# Antibody substitutions at the interface with a DUF3006 protein

## The starting design

The target was a DUF3006 domain-containing protein from Bacillaceae, and the binder was an antibody Fv. Every structure and binding outcome described here was computed, with no experimental measurement.

Target sequence: MKSDKYTIDRFEGNLVVLLLREDESIEKVIPEEQLGSSYREGDILEISFDEYGGVKRADYLKDETETAREKARNLLNKLKDK

Starting design: VH: QVQLQESGPGLVKPSETLSLTCTVSGGSISEILVRWGWIRQPPGKGLEWIGSITYSGSTSYNPSLKSRVTISVDTSKNQFSLKMNSMTAADTAVYYCARFGLLLIDEVFFLYVRVIDYWGQGTLVTVSS VL: QSALTQPPSVSGAPGQRVAISCTGSSANLGGGSSVHWYQQLPRTAPKLLIYGNNKRASGVPDRFSGSQSGTSASLVITGLQPEDEADYFCQSRDSILKLRVFGTGTKVTVL

Folding the sequences together gives this model.
Amino acid sequence: MKSDKYTIDRFEGNLVVLLLREDESIEKVIPEEQLGSSYREGDILEISFDEYGGVKRADYLKDETETAREKARNLLNKLKDK
Amino acid sequence: QVQLQESGPGLVKPSETLSLTCTVSGGSISEILVRWGWIRQPPGKGLEWIGSITYSGSTSYNPSLKSRVTISVDTSKNQFSLKMNSMTAADTAVYYCARFGLLLIDEVFFLYVRVIDYWGQGTLVTVSS
Amino acid sequence: QSALTQPPSVSGAPGQRVAISCTGSSANLGGGSSVHWYQQLPRTAPKLLIYGNNKRASGVPDRFSGSQSGTSASLVITGLQPEDEADYFCQSRDSILKLRVFGTGTKVTVL
């Protein structure tokens, strides 16, 4: 299966909601346990899936995550100045 | 079948706070993977998304309104609410509460889109002295 | 607020075909964001009509169809009926502003 980049949007019960990085209007839902590690909202991962939809590999993208969080902080600061 | 009903005052004075409640029936506000939120429509104009909340309290707001909007949920009453501070005449609109649900678009990769699948009747809120 | 551009109105006779354009930017439609369409009958709340660019919501007749390409999307109504007289709004996600944006709305008139 093809790998794609996802942002962790939120956790609900034992599920995690992922947003497709190339189009965040697309959502994917998987069991949290399939990620194999503890992650938090806003983390960006590169994930590949097997033919049954299970997570085959998940890689944390540190630089992309840090860049995205800085952009979000800057946007919030602009809104607060208003 | 899920039904949504807005309640609250139809008239608000300038600079005061709007407070609206949406009562959910025919389903549970605690449904996972669902968001509950608000959309408004000035008379004769288009639609503007205000924001949404999950039953556990996770919120998302329109950035242009975020500084004066609070959305909250009361799971014990099966209700969620909108508070909007500092109302002006420009805020006069029909306010809709809404359910944002997921619909499958790709069965191979199990991909979904989030849509507004249930709307309340709408309640007109007029901001006038 | 950012909006998707739609013609203010379109009209057609019963049985005719009408098309409603929805034009955005590279931040929303040009970025491949899925487009949804809502129908608002007079003095009622909107209802979901088309989702994921081209999929019909439950109960929507097959005379309604949608498509998306580049920075544009289109809703097509074939076999126009008097009950199709309504306002139609497209909706997508703006990837820069991180918010749900609606089109400016199109009134369909059945002649």
């Amino acid at each position: 299966m093809k790998s794609d980049k996802y942002t962790i949007d939120r956790f609900e019960g034992n599920l995690v909601v992922l947003l497709l990085r190339e189009d965040e209007s697309i959502e994917k839902v998987i069991p949290e346990e399939q990620l194999g590690s503890s992650y938090r909202e806003g983390d960006i991962l590169e994930i590949s899936f097997d033919e049954y939809g299970g997570v085959k590999r998940a890689d944390y993208l540190k630089d992309e995550t840090e860049t995205a969080r800085e952009k979000a902080r800057n946007l919030l600061n602009k809104l607060k100045d208003k | 079948q899920v039904q949504l009903q807005e309640s609250g005052p139809g008239l608000v004075k300038p600079s005061e706070t709007l407070s609206l409640t949406c009562t959910v029936s025919g389903g549970s506000i605690s449904e996972i993977l669902v968001r509950w939120g608000w959309i408004r429509q000035p008379p004769g104009k288009g639609l503007e998304w205000i924001g949404s909340i999950t039953y556990s309290g996770s919120t998302s707001y329109n950035p242009s309104l975020k500084s004066r909007v609070t959305i909250s949920v009361d799971t014990s009453k099966n209700q969620f609410s909108l508070k909007m501070n500092s109302m002006t005449a420009a805020d006069t609109a029909v306010y809709y509460c809404a359910r944002f649900g997921l619909l499958l678009i790709d069965e191979v990769f199990f991909l979904y889109v989030r849509v507004i699948d249930y709307w309340g009747q709408g309640t007109l809120v007029t901001v006038s002295s | 607020q950012s909006a998707l551009t739609q013609p203010p109105s379109v009209s057609g006779a019963p049985g005719q075909r009408v098309a409603i354009s929805c034009t955005g930017s590279s931040a929303n439609l040009g970025g491949g964001s899925s487009v949804h369409w809502y129908q608002q009958l007079p003095r009622t709340a909107p209802k979901l009509l088309i989702y994921g660019n081209n999929k019909r919501a439950s109960g929507v007749p097959d005379r309604f169809s949608g498509s998306q390409s580049g920075t544009s999307a289109s809703l097509v109504i074939t076999g126009l009926q008097p009950e199709d007289e309504a306002d139609y709004f497209c909706q997508s996600r703006d990837s820069i502003l991180k918010l749900r944006v609606f089109g400016t709305g199109t009134k369909v008139t059945v002649l």

Numbering is sequential along each chain. Antibody residues are marked heavy or light, and all others belong to the target.

The heavy chain lay against the target's strands. In CDR-H3, heavy F109 and heavy Y112 made backbone hydrogen bonds with K28 and E27, while heavy L111 rested on I26 and K28. CDR-H1 and CDR-H2 reached R10, E12 and V29. The light chain faced the acidic loop from E22 to S25, where light R93 and light K98 formed salt bridges with E24. This Fv served as the initial working design.

## Heavy-chain loops on the target strands

Heavy L33K sharply lowered predicted affinity and was discarded. The CDR-H1 leucine had packed against V29 and hydrogen-bonded through its backbone to E12, whereas the mutant could not be placed reliably. Lysine retains that backbone, so the likely problem was a charged side chain on a nonpolar patch.

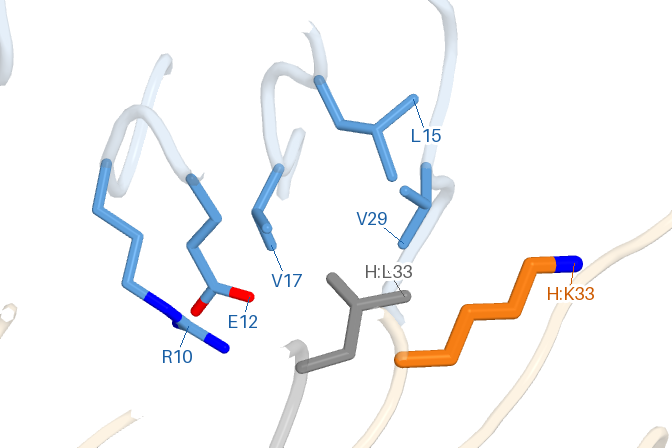
Heavy L33K near target R10, E12, L15, V17 and V29, with the old side chain gray, the new one orange and target residues blue. Here and below, any dashes link polar atoms that lie close in one sampled model; the description keeps to bonds found in a majority of the models.

Heavy L33V + heavy L111P was also predicted to be strongly deleterious and was dropped. The leucines had covered V29 and the I26/K28 surface, respectively, and no dependable complex emerged without them. Valine has less reach, and proline constrains the backbone, but their effects could not be separated.

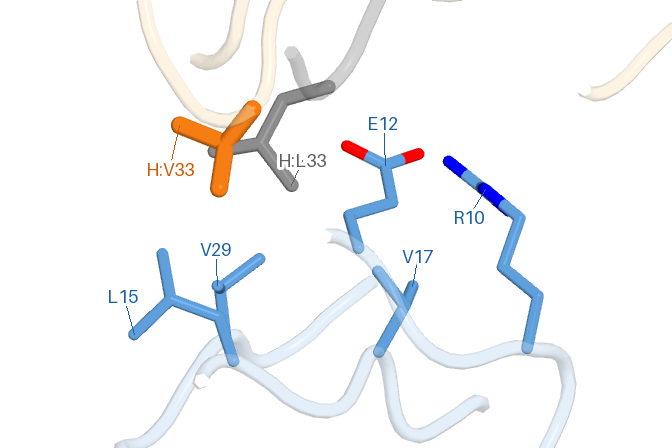
Heavy L33V beside target R10, E12, L15, V17 and V29.

Heavy Y55F + heavy L102P was predicted to be neutral, and the working design was retained. Heavy Y55 in CDR-H2 had only grazed E12, and heavy L102 in CDR-H3 had leaned on E27. Neither replacement kept a stable contact, suggesting that these interactions contributed little here.

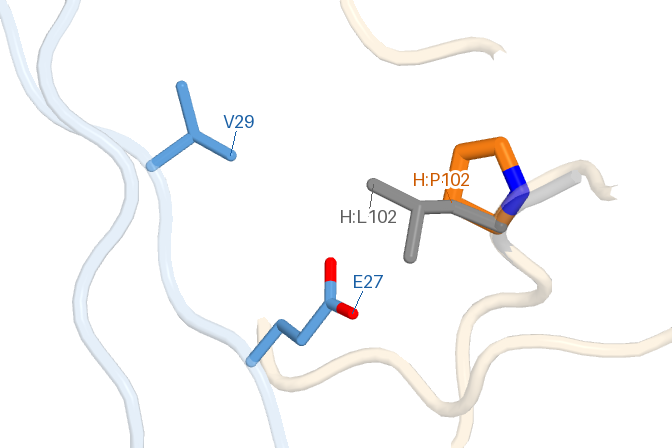
Heavy L102P with target E27 and V29.

Heavy Y112G left predicted affinity essentially unchanged and was not adopted. Glycine preserved the backbone-to-backbone hydrogen bond with E27, and heavy F109 gained packing against F49 and G53. This CDR-H3 position appeared to act through its main chain, with no need for the ring.

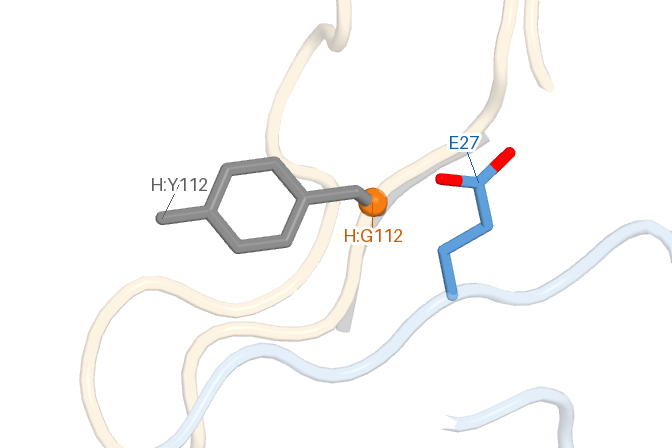
Heavy Y112G opposite target E27.

Heavy V34H + heavy R35K likewise had little effect on predicted binding and was set aside. In CDR-H1, histidine lost the valine's marginal contact with E12. Heavy R35 had sat near the similarly charged R10, while the lysine merely brushed D9, so no substantial interaction was gained. A framework contact between heavy P63 and L79 also disappeared.

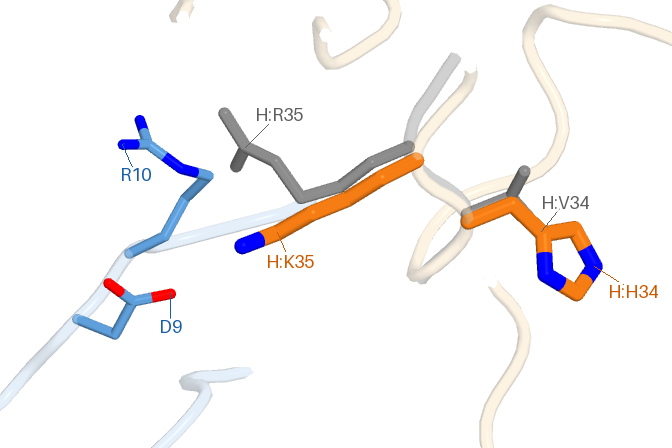
Heavy V34H + heavy R35K near target D9 and R10.

Heavy R114T was predicted to improve binding and entered the working design. The CDR-H3 arginine had packed on E27 and formed a salt bridge with it, but also lay close to R10. Threonine hydrogen-bonded to E27 without bringing a positive charge. Relief of that repulsion may have outweighed the loss of the salt bridge and of packing by heavy P63 on L79 and heavy L102 on E27.

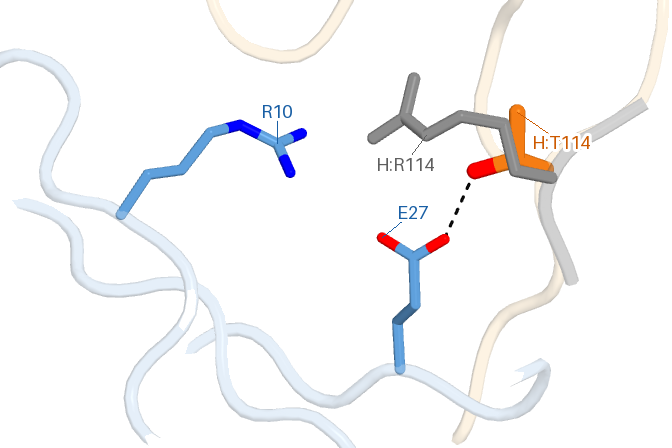
Heavy R114T with target R10 and E27.

## The acidic loop and neighboring E27

With heavy L102P + light S33Y, predicted affinity fell steeply, and the pair was rejected. Heavy L102 had only skimmed E27 and V29, as had light S33 of CDR-L1 with D23 and S25. The mutant's binding position was uncertain. Earlier tolerance of the proline cast suspicion on the tyrosine, although the background had since changed.

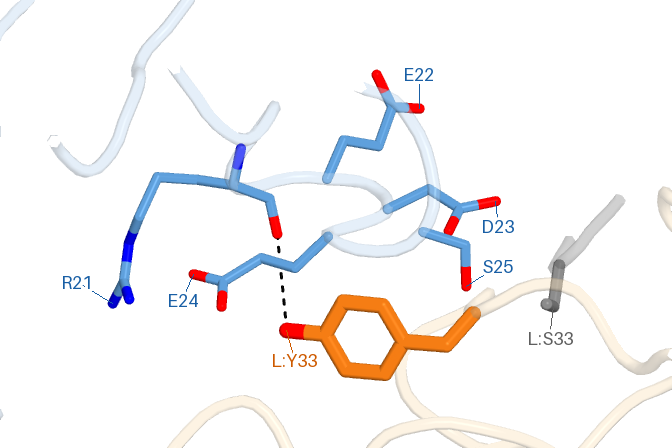
Light S33Y beside target R21, E22, D23, E24 and S25.

Light G31D was predicted to impair binding and was not kept. The CDR-L1 glycine had lain at the fringe of E22, and aspartate made faint contact with both E22 and D23. Repulsion among the carboxylates was a plausible cause.

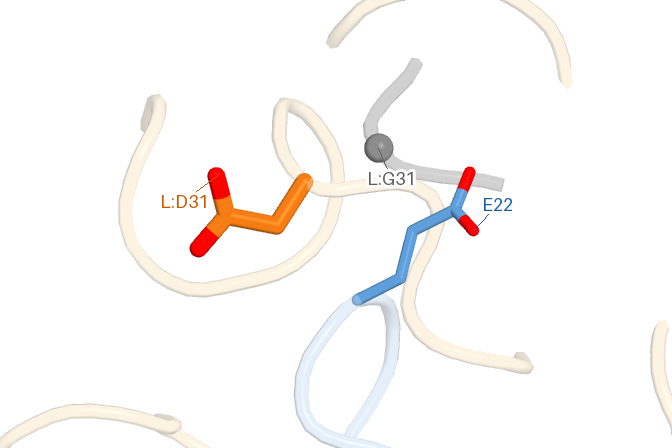
Light G31D near target E22.

Light S34T raised predicted affinity and was carried forward. The serine in CDR-L1 had made a backbone hydrogen bond to S25. Threonine hydrogen-bonded to both D23 and S25, with a backbone bond to D23 as well. Its added methyl group may have held the hydroxyl in a useful orientation.

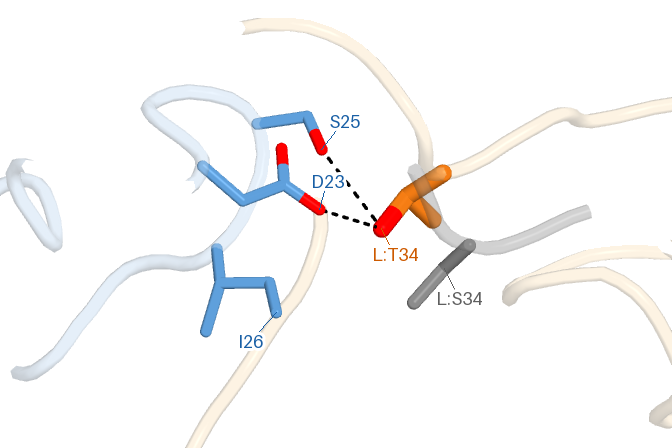
Light S34T with target D23, S25 and I26.

Light R93N was predicted to diminish binding greatly, so arginine stayed. This CDR-L3 residue had packed against E24 and S25, while asparagine scarcely reached S25. The shorter, neutral side chain probably sacrificed both surface coverage and attraction to the acidic loop.

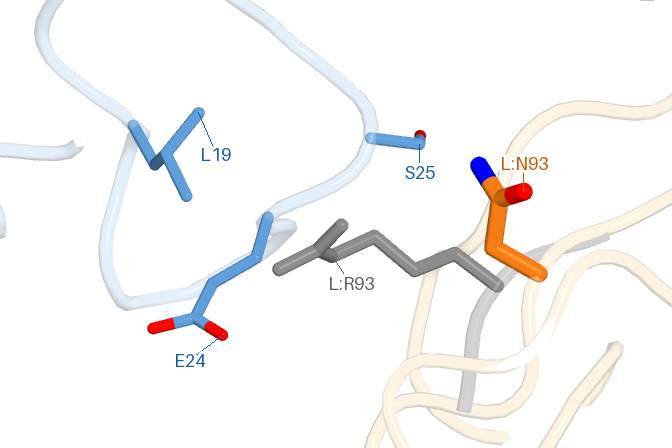
Light R93N near target L19, E24 and S25.

Heavy T114H caused a large fall in predicted affinity and was discarded. Threonine had engaged E27 through backbone and side-chain hydrogen bonds, but the histidine mutant gave no trustworthy complex. Since the longer arginine had been accommodated, the rigid ring seemed a likelier obstacle than size alone.

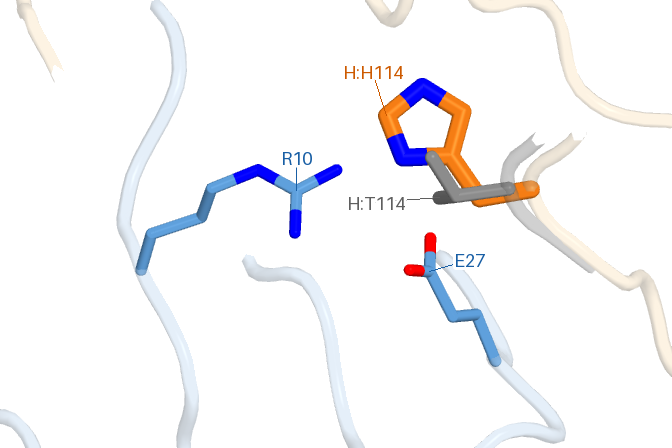
Heavy T114H beside target R10 and E27.

## Heavy-chain packing and the CDR-L1 edge

Heavy L102F + heavy I105M was predicted to be beneficial and became the working design. Phenylalanine packed against E27 and V29, which leucine had only skimmed, and heavy L33 gained a backbone hydrogen bond to R10. Methionine, also in CDR-H3, touched I26 less than isoleucine had. The contacts pointed to the aromatic ring, though neither substitution was tested alone.

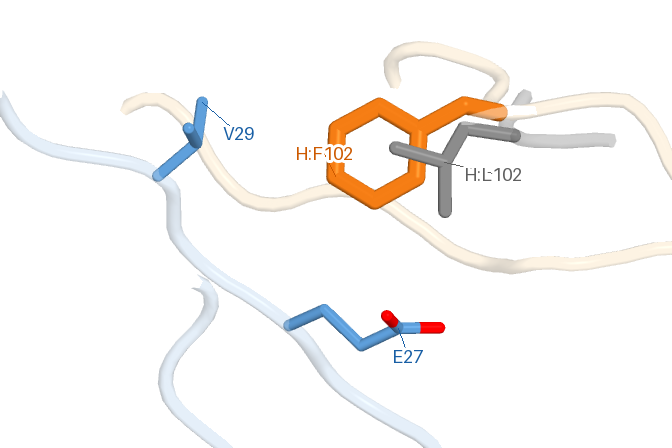
Heavy L102F with target E27 and V29.

For heavy F110G + light S33R, predicted binding stayed about level, and neither substitution was adopted. In CDR-H3, glycine gave up the phenylalanine's packing on G53 and only grazed E27 and K28. Arginine replaced the serine's faint contacts with packing on E22 and D23 and a hydrogen bond to the E22 backbone. Light L97 gained contact with L75, but heavy L111 lost K28 and light T34 lost its bonds to S25. Gains and losses may have canceled.

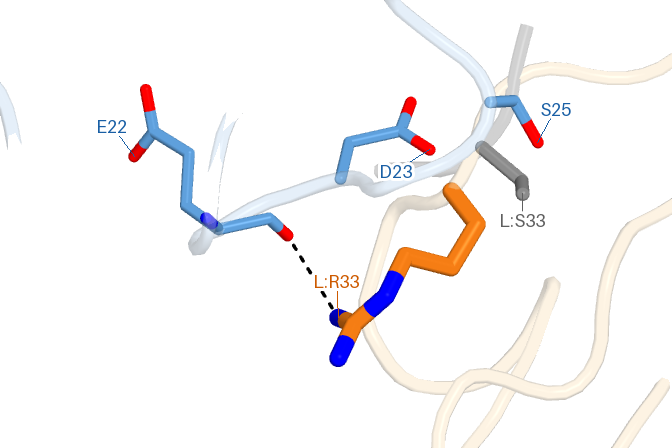
Light S33R beside target E22, D23 and S25.

Heavy T54K + heavy F110S was predicted to impair binding severely and was rejected. Heavy T54 in CDR-H2 had lightly touched R10 and E12, and heavy F110 had rested on G53. The mutant lacked a reliable placement. Because the preceding mutant tolerated losing the phenylalanine, a lysine near R10 was the more suspect change, but this remained unproven.

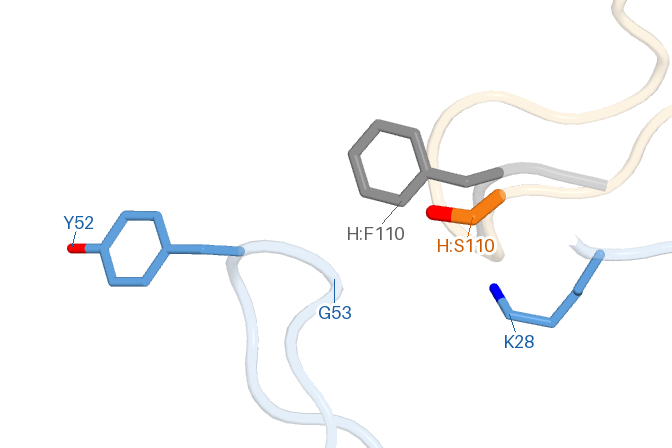
Heavy F110S, overlaid on the working design's pose, with target K28, Y52 and G53.

With heavy L111V, predicted affinity dropped sharply, and leucine was retained. It had spanned I26 and K28, whereas the valine mutant could not be positioned with confidence. Together with the earlier proline-containing mutant, this suggested a need for leucine's reach and shape beyond simple hydrophobicity.

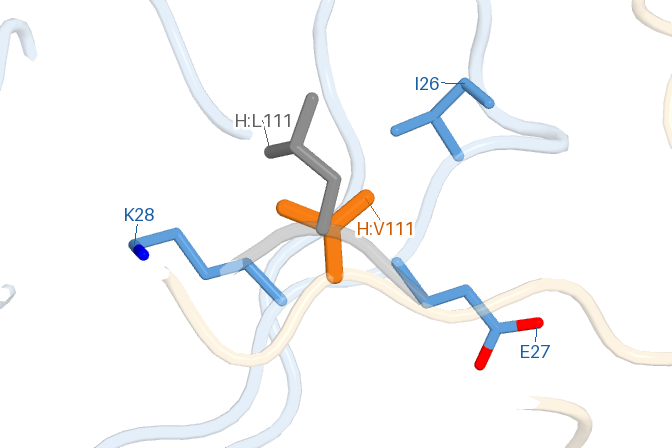
Heavy L111V against target I26, E27 and K28.

Heavy M105I + light S33R was predicted to boost binding, and both substitutions were kept. The restored isoleucine, like methionine, made only slight contact with I26. Arginine, replacing the loosely engaged serine, packed on D23 and hydrogen-bonded to the E22 backbone, while light T34 again lost its bonds to S25. A positive side chain plausibly suited this acidic loop, but its contribution was not isolated.

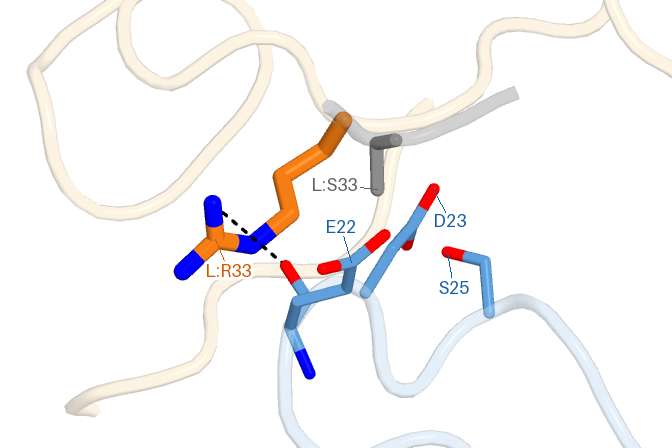
Light S33R with target E22, D23 and S25.

## The final design and the target's preferences

That mutant was the best overall, with a confidently modeled interface and predicted affinity far above that of the start. It carried heavy L102F + heavy R114T + light S33R + light S34T.

Final design: VH: QVQLQESGPGLVKPSETLSLTCTVSGGSISEILVRWGWIRQPPGKGLEWIGSITYSGSTSYNPSLKSRVTISVDTSKNQFSLKMNSMTAADTAVYYCARFGFLLIDEVFFLYVTVIDYWGQGTLVTVSS VL: QSALTQPPSVSGAPGQRVAISCTGSSANLGGGRTVHWYQQLPRTAPKLLIYGNNKRASGVPDRFSGSQSGTSASLVITGLQPEDEADYFCQSRDSILKLRVFGTGTKVTVL

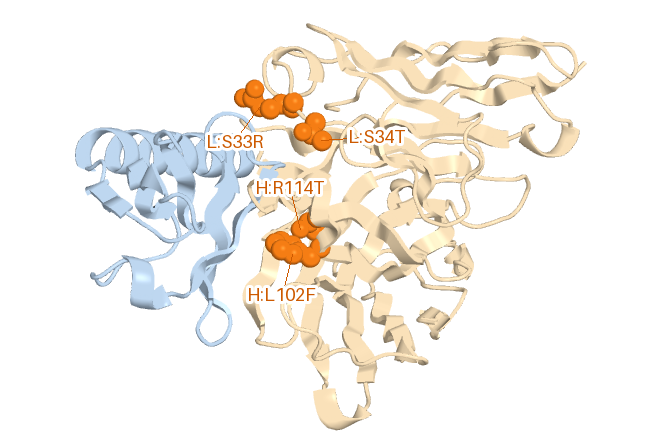
The final complex, with the target pale blue, the binder pale orange and side chains that differ from the start as orange spheres.

Along the target's strands, the predictions favored leucine at heavy 33 against V29 and at heavy 111 across I26 and K28. They also favored phenylalanine at heavy 102 over E27 and V29, although that evidence came from a paired substitution. E27 was best served by a small, uncharged hydrogen-bonding threonine at heavy 114 and by the backbone of heavy 112, whose side chain appeared dispensable.

At the acidic loop, the predictions favored arginine at light 93, threonine at light 34 and probably arginine at light 33, with light K98 remaining paired to E24. They argued against an acid at light 31, a short neutral residue at light 93, lysine at heavy 33, a shorter side chain at heavy 111 and histidine at heavy 114. More tentatively, they discouraged tyrosine at light 33 and added positive charge near R10.